# Fitting a minibinder to an aromatic patch with a basic rim

This site asks a binder to cover exposed aromatic rings while accommodating the hydroxyls and charged groups around them, most of the charges being positive. Burying the rings is favorable, but any polar group that loses its water needs a new partner. The target is a pyridoxamine 5'-phosphate oxidase N-terminal domain-containing protein from the Patescibacteria group, and the binder is a helical miniprotein of 80 residues.

Target sequence: MTSQKNKILNFLKTNNLMVLSTISKNNTSQSALVAFAETEHLELIFGTFSTTRKYTNLKHNTRVSIVIGTDETTNLTLQYEGIASEVTGNEFEQCKNLQLKKNPTSKKYANHKDQRYFKITPKWIRYSDLSKNPEEIFELQL

Starting binder: GSSSSEKAKSILSIAAIFASMLLEAAEKGDNKELQEYIMMVAYSDFDSPEMKEVLQLGENGQFDELKKLKEEYEAELKSS

Predicted starting complex, target first:
Amino acid sequence: MTSQKNKILNFLKTNNLMVLSTISKNNTSQSALVAFAETEHLELIFGTFSTTRKYTNLKHNTRVSIVIGTDETTNLTLQYEGIASEVTGNEFEQCKNLQLKKNPTSKKYANHKDQRYFKITPKWIRYSDLSKNPEEIFELQL
Amino acid sequence: GSSSSEKAKSILSIAAIFASMLLEAAEKGDNKELQEYIMMVAYSDFDSPEMKEVLQLGENGQFDELKKLKEEYEAELKSS
């Protein structure tokens, strides 16, 4: 519960890249490597240009599947399923600022007129820490 | 209409920005930054010949050609 959410949040804070899978109009899956920022509610924020495939896909299908982690030294992986919504207005500026704080290299393109931001709300998360003995694996339905 | 012409201009401007980012990293000699930008372009889901050419020139270390390409894209944006 709170302990499990804190473990997930700590993992999110120490990672900045996700494999984001979106669904095309033809019901095919398409994946990309995307920088993200997290909220305290385990939401994921990312920016993308409106010219990308993921932008087009998310305007037609908001369901996403995500893998975050791991390198060969940590053996910690997060699987994450959720709903992505484009943010506008004041929420756009808040999400942009969170993304820039965590991923400062994004500053070079963050002000481009076609930059968009999405917030992903989690529906299901599986946390798998295979570095522990016994292994620590749990799921949240959200 | 506006979405087709605006999308073409957007593609050129984004490609010019990423070309500039690669060129700046190369001029600084910051190989970590250069490889990070190459990886972001390579594993992104852009689907344009402009970005593919930026990627190819950057991966090959062809920075003089990349600078010329950036200038061509910028000139095209001004003329449109």

At the start, binder helix 1 lays I14, I17, F18 and M21 across target F49, Y109 and H112, with polar contacts on either side. Helix 2 reaches target T105 and L33, and the following loop sets binder D45 and F46 against the stretch from target T52 to K54.

Every structure and binding effect described here is computed, and none is measured. Each variant is compared with the template, meaning the best design so far.

## 1. S10Y

Binder S10, on helix 1, hydrogen-bonds to target D114. With tyrosine there, predicted binding is far looser than the template's. No reliable bound arrangement emerges, so the new contacts are unknown. The ring is probably too large for the space that serine occupies.

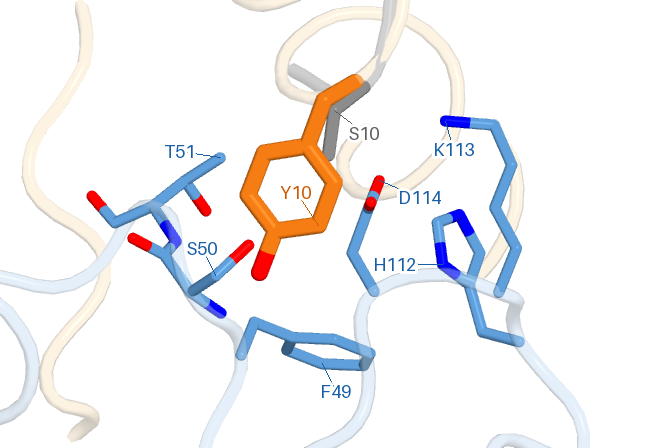
S10Y laid onto the template's pose near target H112, K113 and D114, with the old side chain gray, the new one orange and target residues blue. The close-ups each come from a single predicted structure, whose polar contacts are dashed; the text counts only contacts that most of the models share.

## 2. M40I+Y43R

On binder helix 2, M40 has no consistent target contact, while Y43 rests on target L33 and shares a backbone hydrogen bond with it. Under these swaps, predicted binding is better, and the variant becomes the template.

I40 now meets target T105 and Y109, and R43 stays against L33 without the backbone bond. Binder E36 gains a hydrogen bond to target T105, while binder D45 gains a salt bridge to target R53 and loses its packing against K54. Branched isoleucine may seat the helix more snugly, but this pair alone cannot show which swap helps.

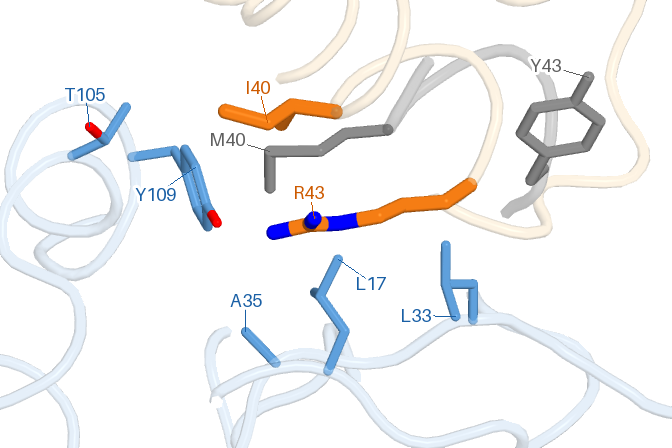
M40I+Y43R with target L17, L33, A35, T105 and Y109.

## 3. S13L

Binder S13, on helix 1, hydrogen-bonds to target H112. The leucine variant is predicted to be a far worse binder than the template, and it cannot be placed on the target with confidence. Leucine removes the hydroxyl and probably crowds the histidine as well.

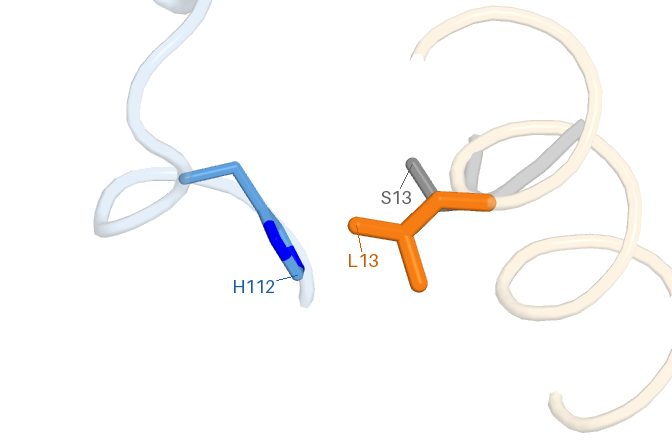
S13L beside target H112.

## 4. I14S+E36Y

Binder I14, on helix 1, lies against target F49 and H112, and E36, on helix 2, hydrogen-bonds to target T105. All told, this variant is expected to bind much more weakly. Its bound position is uncertain. Serine would leave the target rings less covered, and tyrosine replaces a carboxylate with a bulky ring, so either swap or both could be responsible.

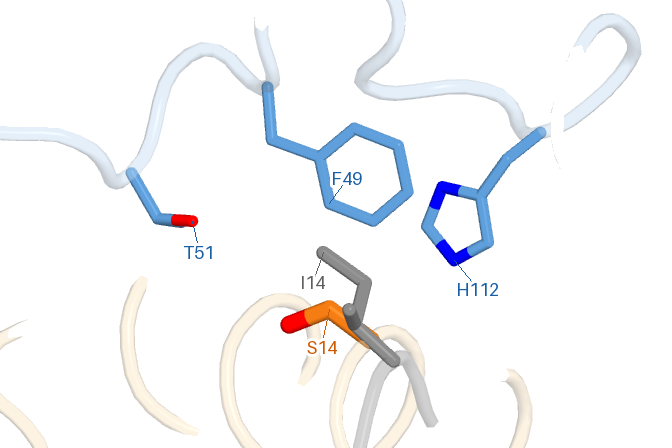
I14S with target F49, T51 and H112.

## 5. E36K

This swap reverses the charge of binder E36, the hydrogen-bond partner of target T105. The variant is modelled as associating less readily than the template. Lysine still bonds to T105 and also packs against it, and binder D45 regains packing with target K54, so the contacts do not explain the decline. A positive charge may be unwelcome on a surface that carries target K108.

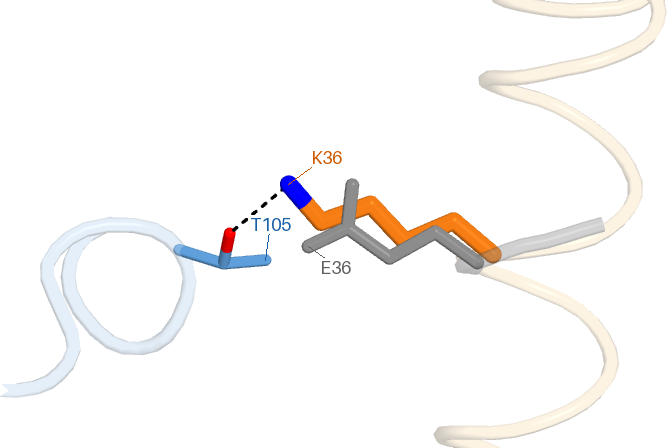
E36K beside target T105.

## 6. F18Y

Binder F18, on helix 1, rests against target Y109, and tyrosine adds a hydroxyl to its ring. In predicted binding, the variant roughly matches the template, which keeps F18. Y18 preserves the Y109 contact, although binder Y37 loses one with target K108. The six-membered ring seems to be what matters, with the hydroxyl adding little.

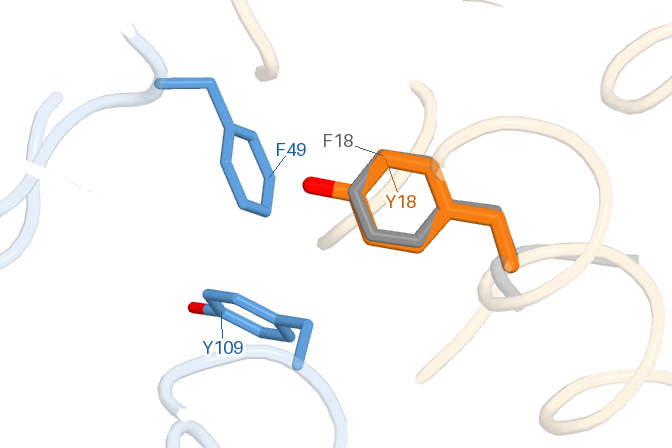
F18Y with target F49 and Y109.

## 7. S10R

Arginine replaces binder S10, whose partner is the acidic target D114. Binding is predicted to be far looser, and no convincing complex forms in the model. A salt bridge might seem available, but the similar result with tyrosine suggests that there is too little room for a large side chain.

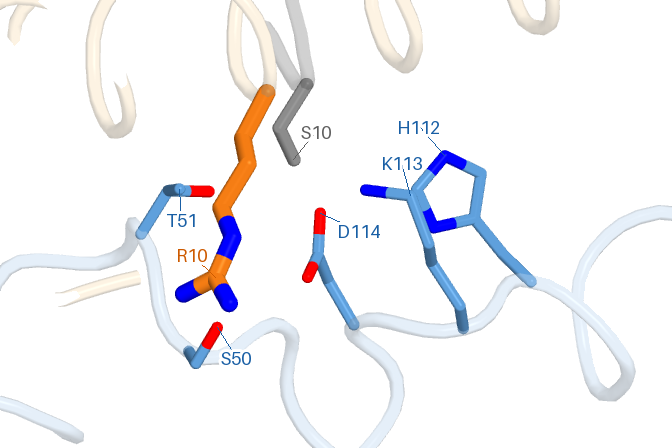
S10R near target T51, H112, K113 and D114.

## 8. E36R

Binder E36, hydrogen-bonded to target T105, becomes arginine. Under this swap, computed binding is worse. R36 only grazes T105, binder I40 loses its contact with that threonine, and binder D45 comes away from target A32. Lysine keeps the hydrogen bond and arginine does not, yet both fall behind, which points to their shared positive charge as the likely cause.

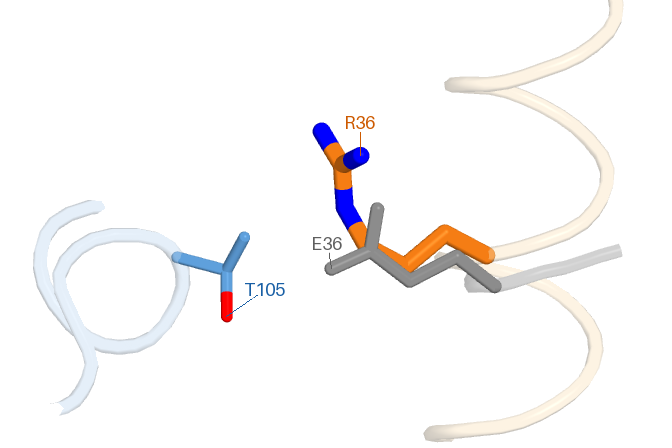
E36R beside target T105.

## 9. F18L

Leucine replaces the binder F18 ring that lies against target Y109. The variant is predicted to be a worse binder than the template. L18 hardly reaches Y109, suggesting that a hydrophobic side chain here also needs the length and flat face of phenylalanine or tyrosine.

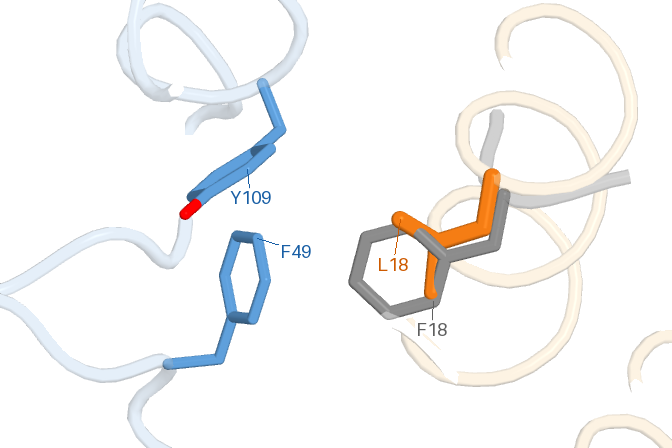
F18L with target F49 and Y109.

## 10. S79A

Binder S79 sits at the end of helix 4 and has no lasting contact with the target. Overall, the alanine variant is expected to bind about the same, and the template is unchanged. A79 also stays clear of the target, as fits a position away from the interface.

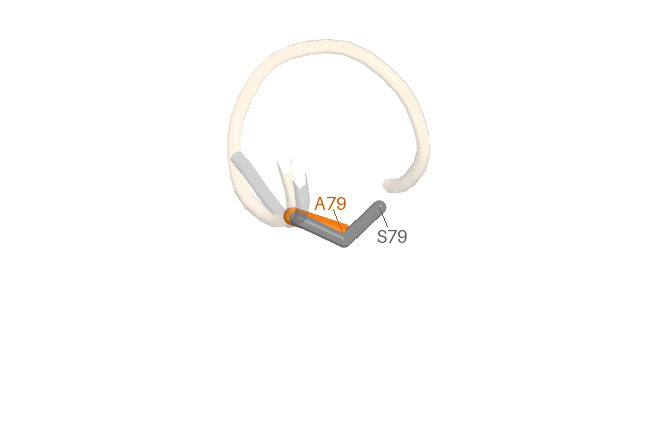
S79A, with no target residue close enough to draw.

## 11. F18H

Binder F18, the neighbor of target Y109, becomes histidine. The variant is modelled as associating far less readily than the template. H18 loses Y109 and only brushes target F49. On helix 2, binder E36 loses its bond to target T105, and Y37 its contact with target K108. A smaller, polar ring probably covers this patch poorly, giving up both the reach of tyrosine and the hydrophobicity that leucine retains.

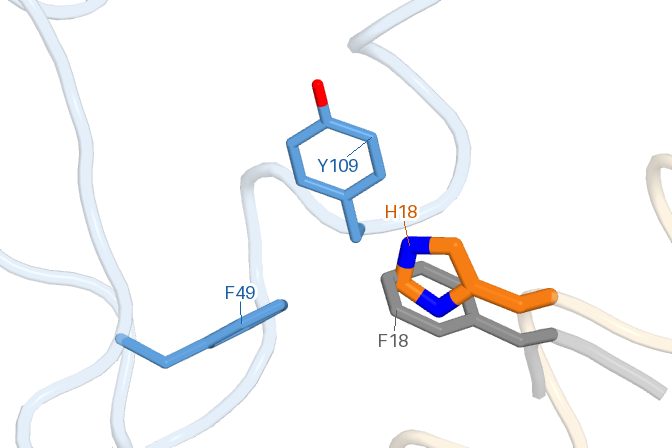
F18H with target F49 and Y109.

## 12. S13A

Alanine removes the hydroxyl through which binder S13 bonds to target H112. In predicted binding, the variant underperforms the template. A13 makes only marginal contact with H112, and binder Y37 parts from target K108. The lost hydrogen bond is the likely cost, and the larger penalty for leucine suggests that bulk adds a second one.

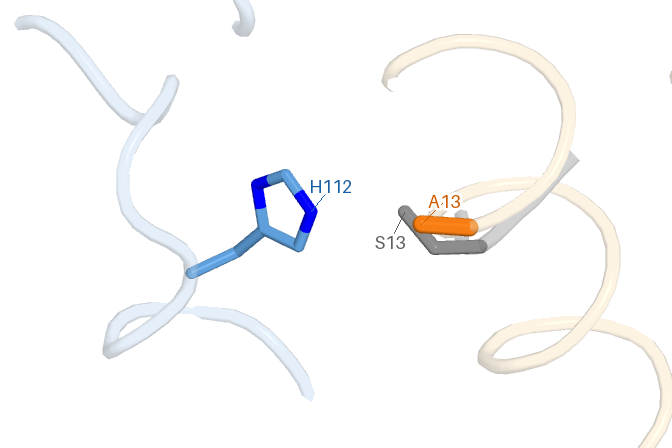
S13A beside target H112.

## 13. M51A

Binder M51, on helix 3, has no persistent target contact. With alanine there, predicted binding is far looser. A51 does not engage the target either, but binder F18 loses its packing against target Y109. Methionine may brace the binder's own fold and so position helix 1, though the interface contacts cannot establish this.

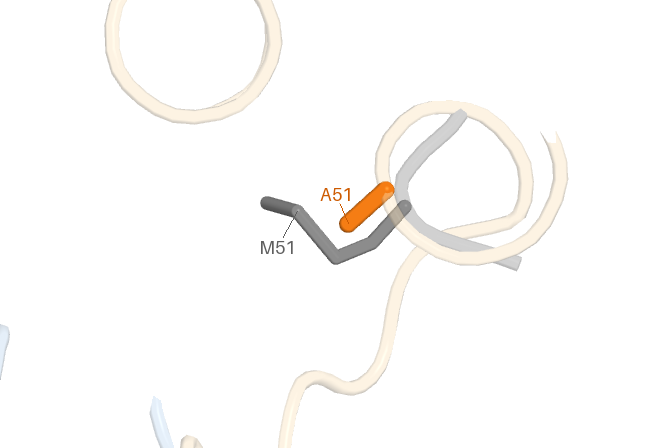
M51A, with no target residue near enough to show.

## 14. F46H

Binder F46, in the loop after helix 2, lies against target F49, T51 and T52. Under the swap to histidine, predicted binding is better, and H46 joins the template.

Histidine keeps those contacts and adds a hydrogen bond to T51, while binder D45 gains a backbone-to-backbone bond with target R53. A ring with polar nitrogens probably suits this threonine-lined edge because it can both pack and pair with a hydroxyl.

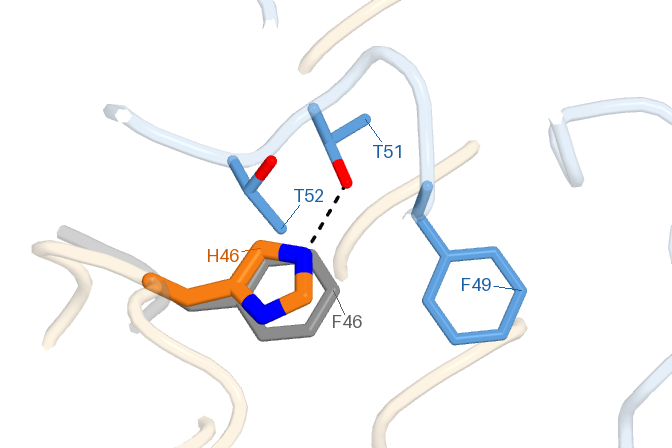
F46H with target F49, T51 and T52.

## 15. I40M

Binder I40, which touches target T105 and Y109, reverts to methionine while R43 and H46 remain. All told, the variant is expected to bind more weakly. M40 reaches only Y109, binder F18 loses that tyrosine, and binder E36 loses its bond to T105. This reversal isolates a benefit of isoleucine, whose compact, less flexible shape may hold neighboring contacts in register.

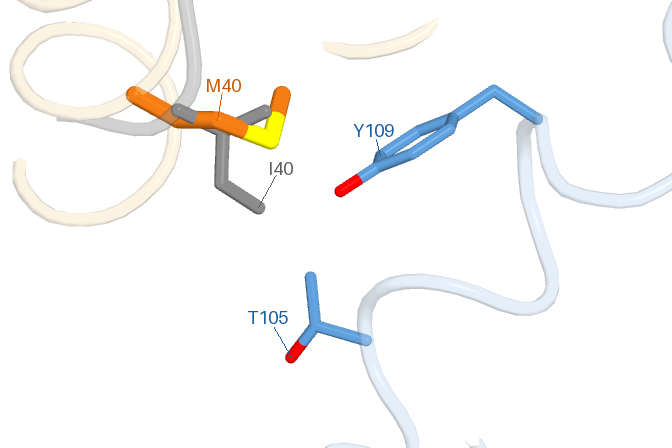
I40M with target T105 and Y109.

## 16. K52P

Binder K52, on helix 3, makes no regular contact with the target. The proline variant is modelled as associating more readily and becomes the template. P52 is likewise out of contact, but binder D45 gains packing against target T52. The effect appears indirect: proline restricts the backbone and may steady the nearby binding loop.

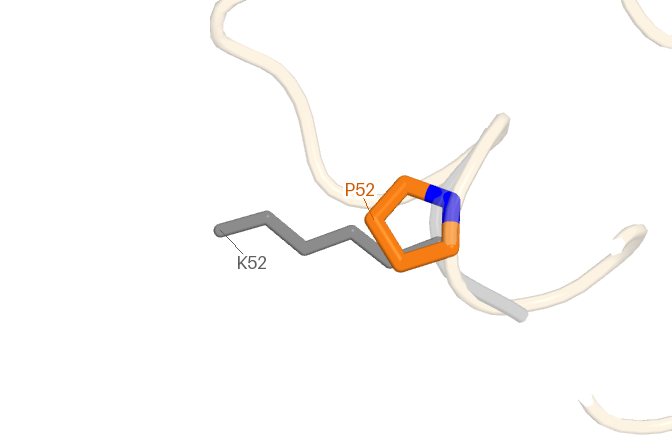
K52P, with no target residue within drawing range.

## 17. I11T+E24L

On binder helix 1, I11 rests on target T51 and E24 forms a salt bridge with target K108. In predicted binding, the variant falls far short of the template, and it has no dependable placement on the target. Leucine cannot form the salt bridge, and threonine offers less nonpolar surface and favors helices less, but their effects cannot be separated.

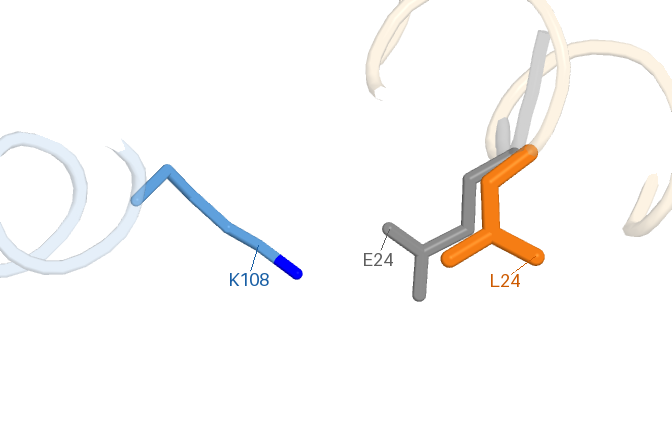
E24L laid onto the template's pose beside target K108.

## 18. S10K+Y37E

Binder S10 now hydrogen-bonds to target K113 and D114, and Y37, on helix 2, lies against target T105. With lysine and glutamate in their places, predicted binding is far looser, and the model settles on no trustworthy complex. Crowding at position 10 would fit the tyrosine and arginine results, though losing the Y37 ring may also contribute.

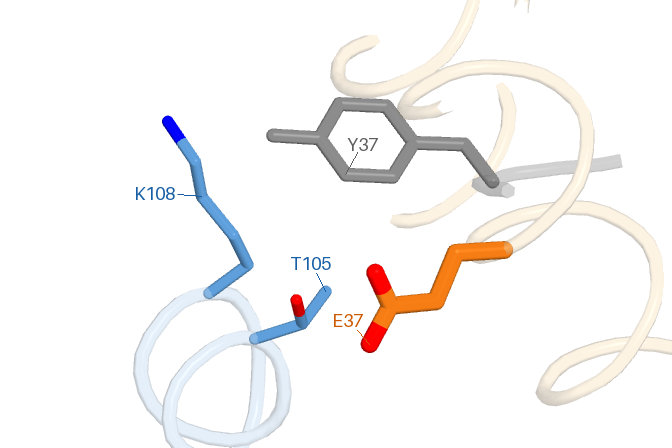
Y37E laid onto the template's pose near target T105 and K108.

## The resulting design

The best design carries M40I+Y43R+F46H+K52P. It is predicted to bind far better than the starting binder, and its interface is modelled with confidence.

Final binder: GSSSSEKAKSILSIAAIFASMLLEAAEKGDNKELQEYIMIVARSDHDSPEMPEVLQLGENGQFDELKKLKEEYEAELKSS

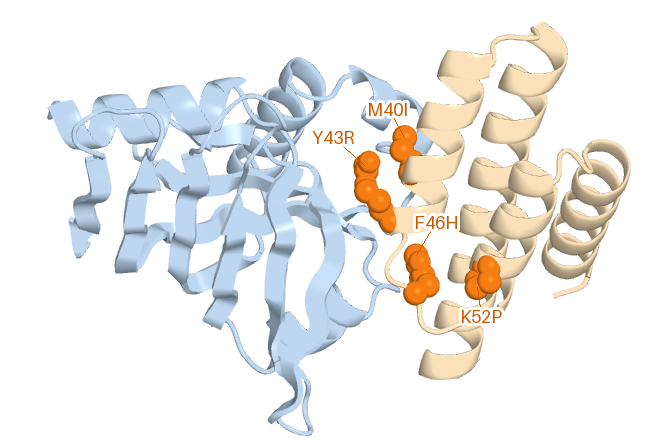
The whole final complex, with the target pale blue, the binder pale orange and the side chains that differ from the start as orange spheres.

## What this target wants from a binder

At the center, the predictions favor a hydrophobic helix face, with binder I14, I17, F18 and M21 covering target F49, Y109 and H112. Position 18 does best with phenylalanine or tyrosine. Beside that face, they favor small hydrogen-bonding residues: binder S10 for target K113 and D114, and S13 for target H112. Binder I11 touches target T51 and E24 pairs with target K108, but these, like I14 and Y37, are changed only in pairs, and I17 and M21 are untested.

Around target T105, the predictions favor glutamate at binder position 36 and isoleucine at 40. Binder R43 touches target L33, with its own contribution unresolved. In the binder loop, histidine at 46 supplies both packing and a hydrogen bond to target T51. Binder D45, never varied, makes salt bridges to target R53 and K54. Behind the interface, methionine at 51 and proline at 52 are preferred, probably as structural support.

The predictions argue against bulk at binder positions 10 and 13, loss of the hydroxyl at 13, leucine or histidine at 18, positive charge at 36, and trimming M51 merely because it does not touch the target.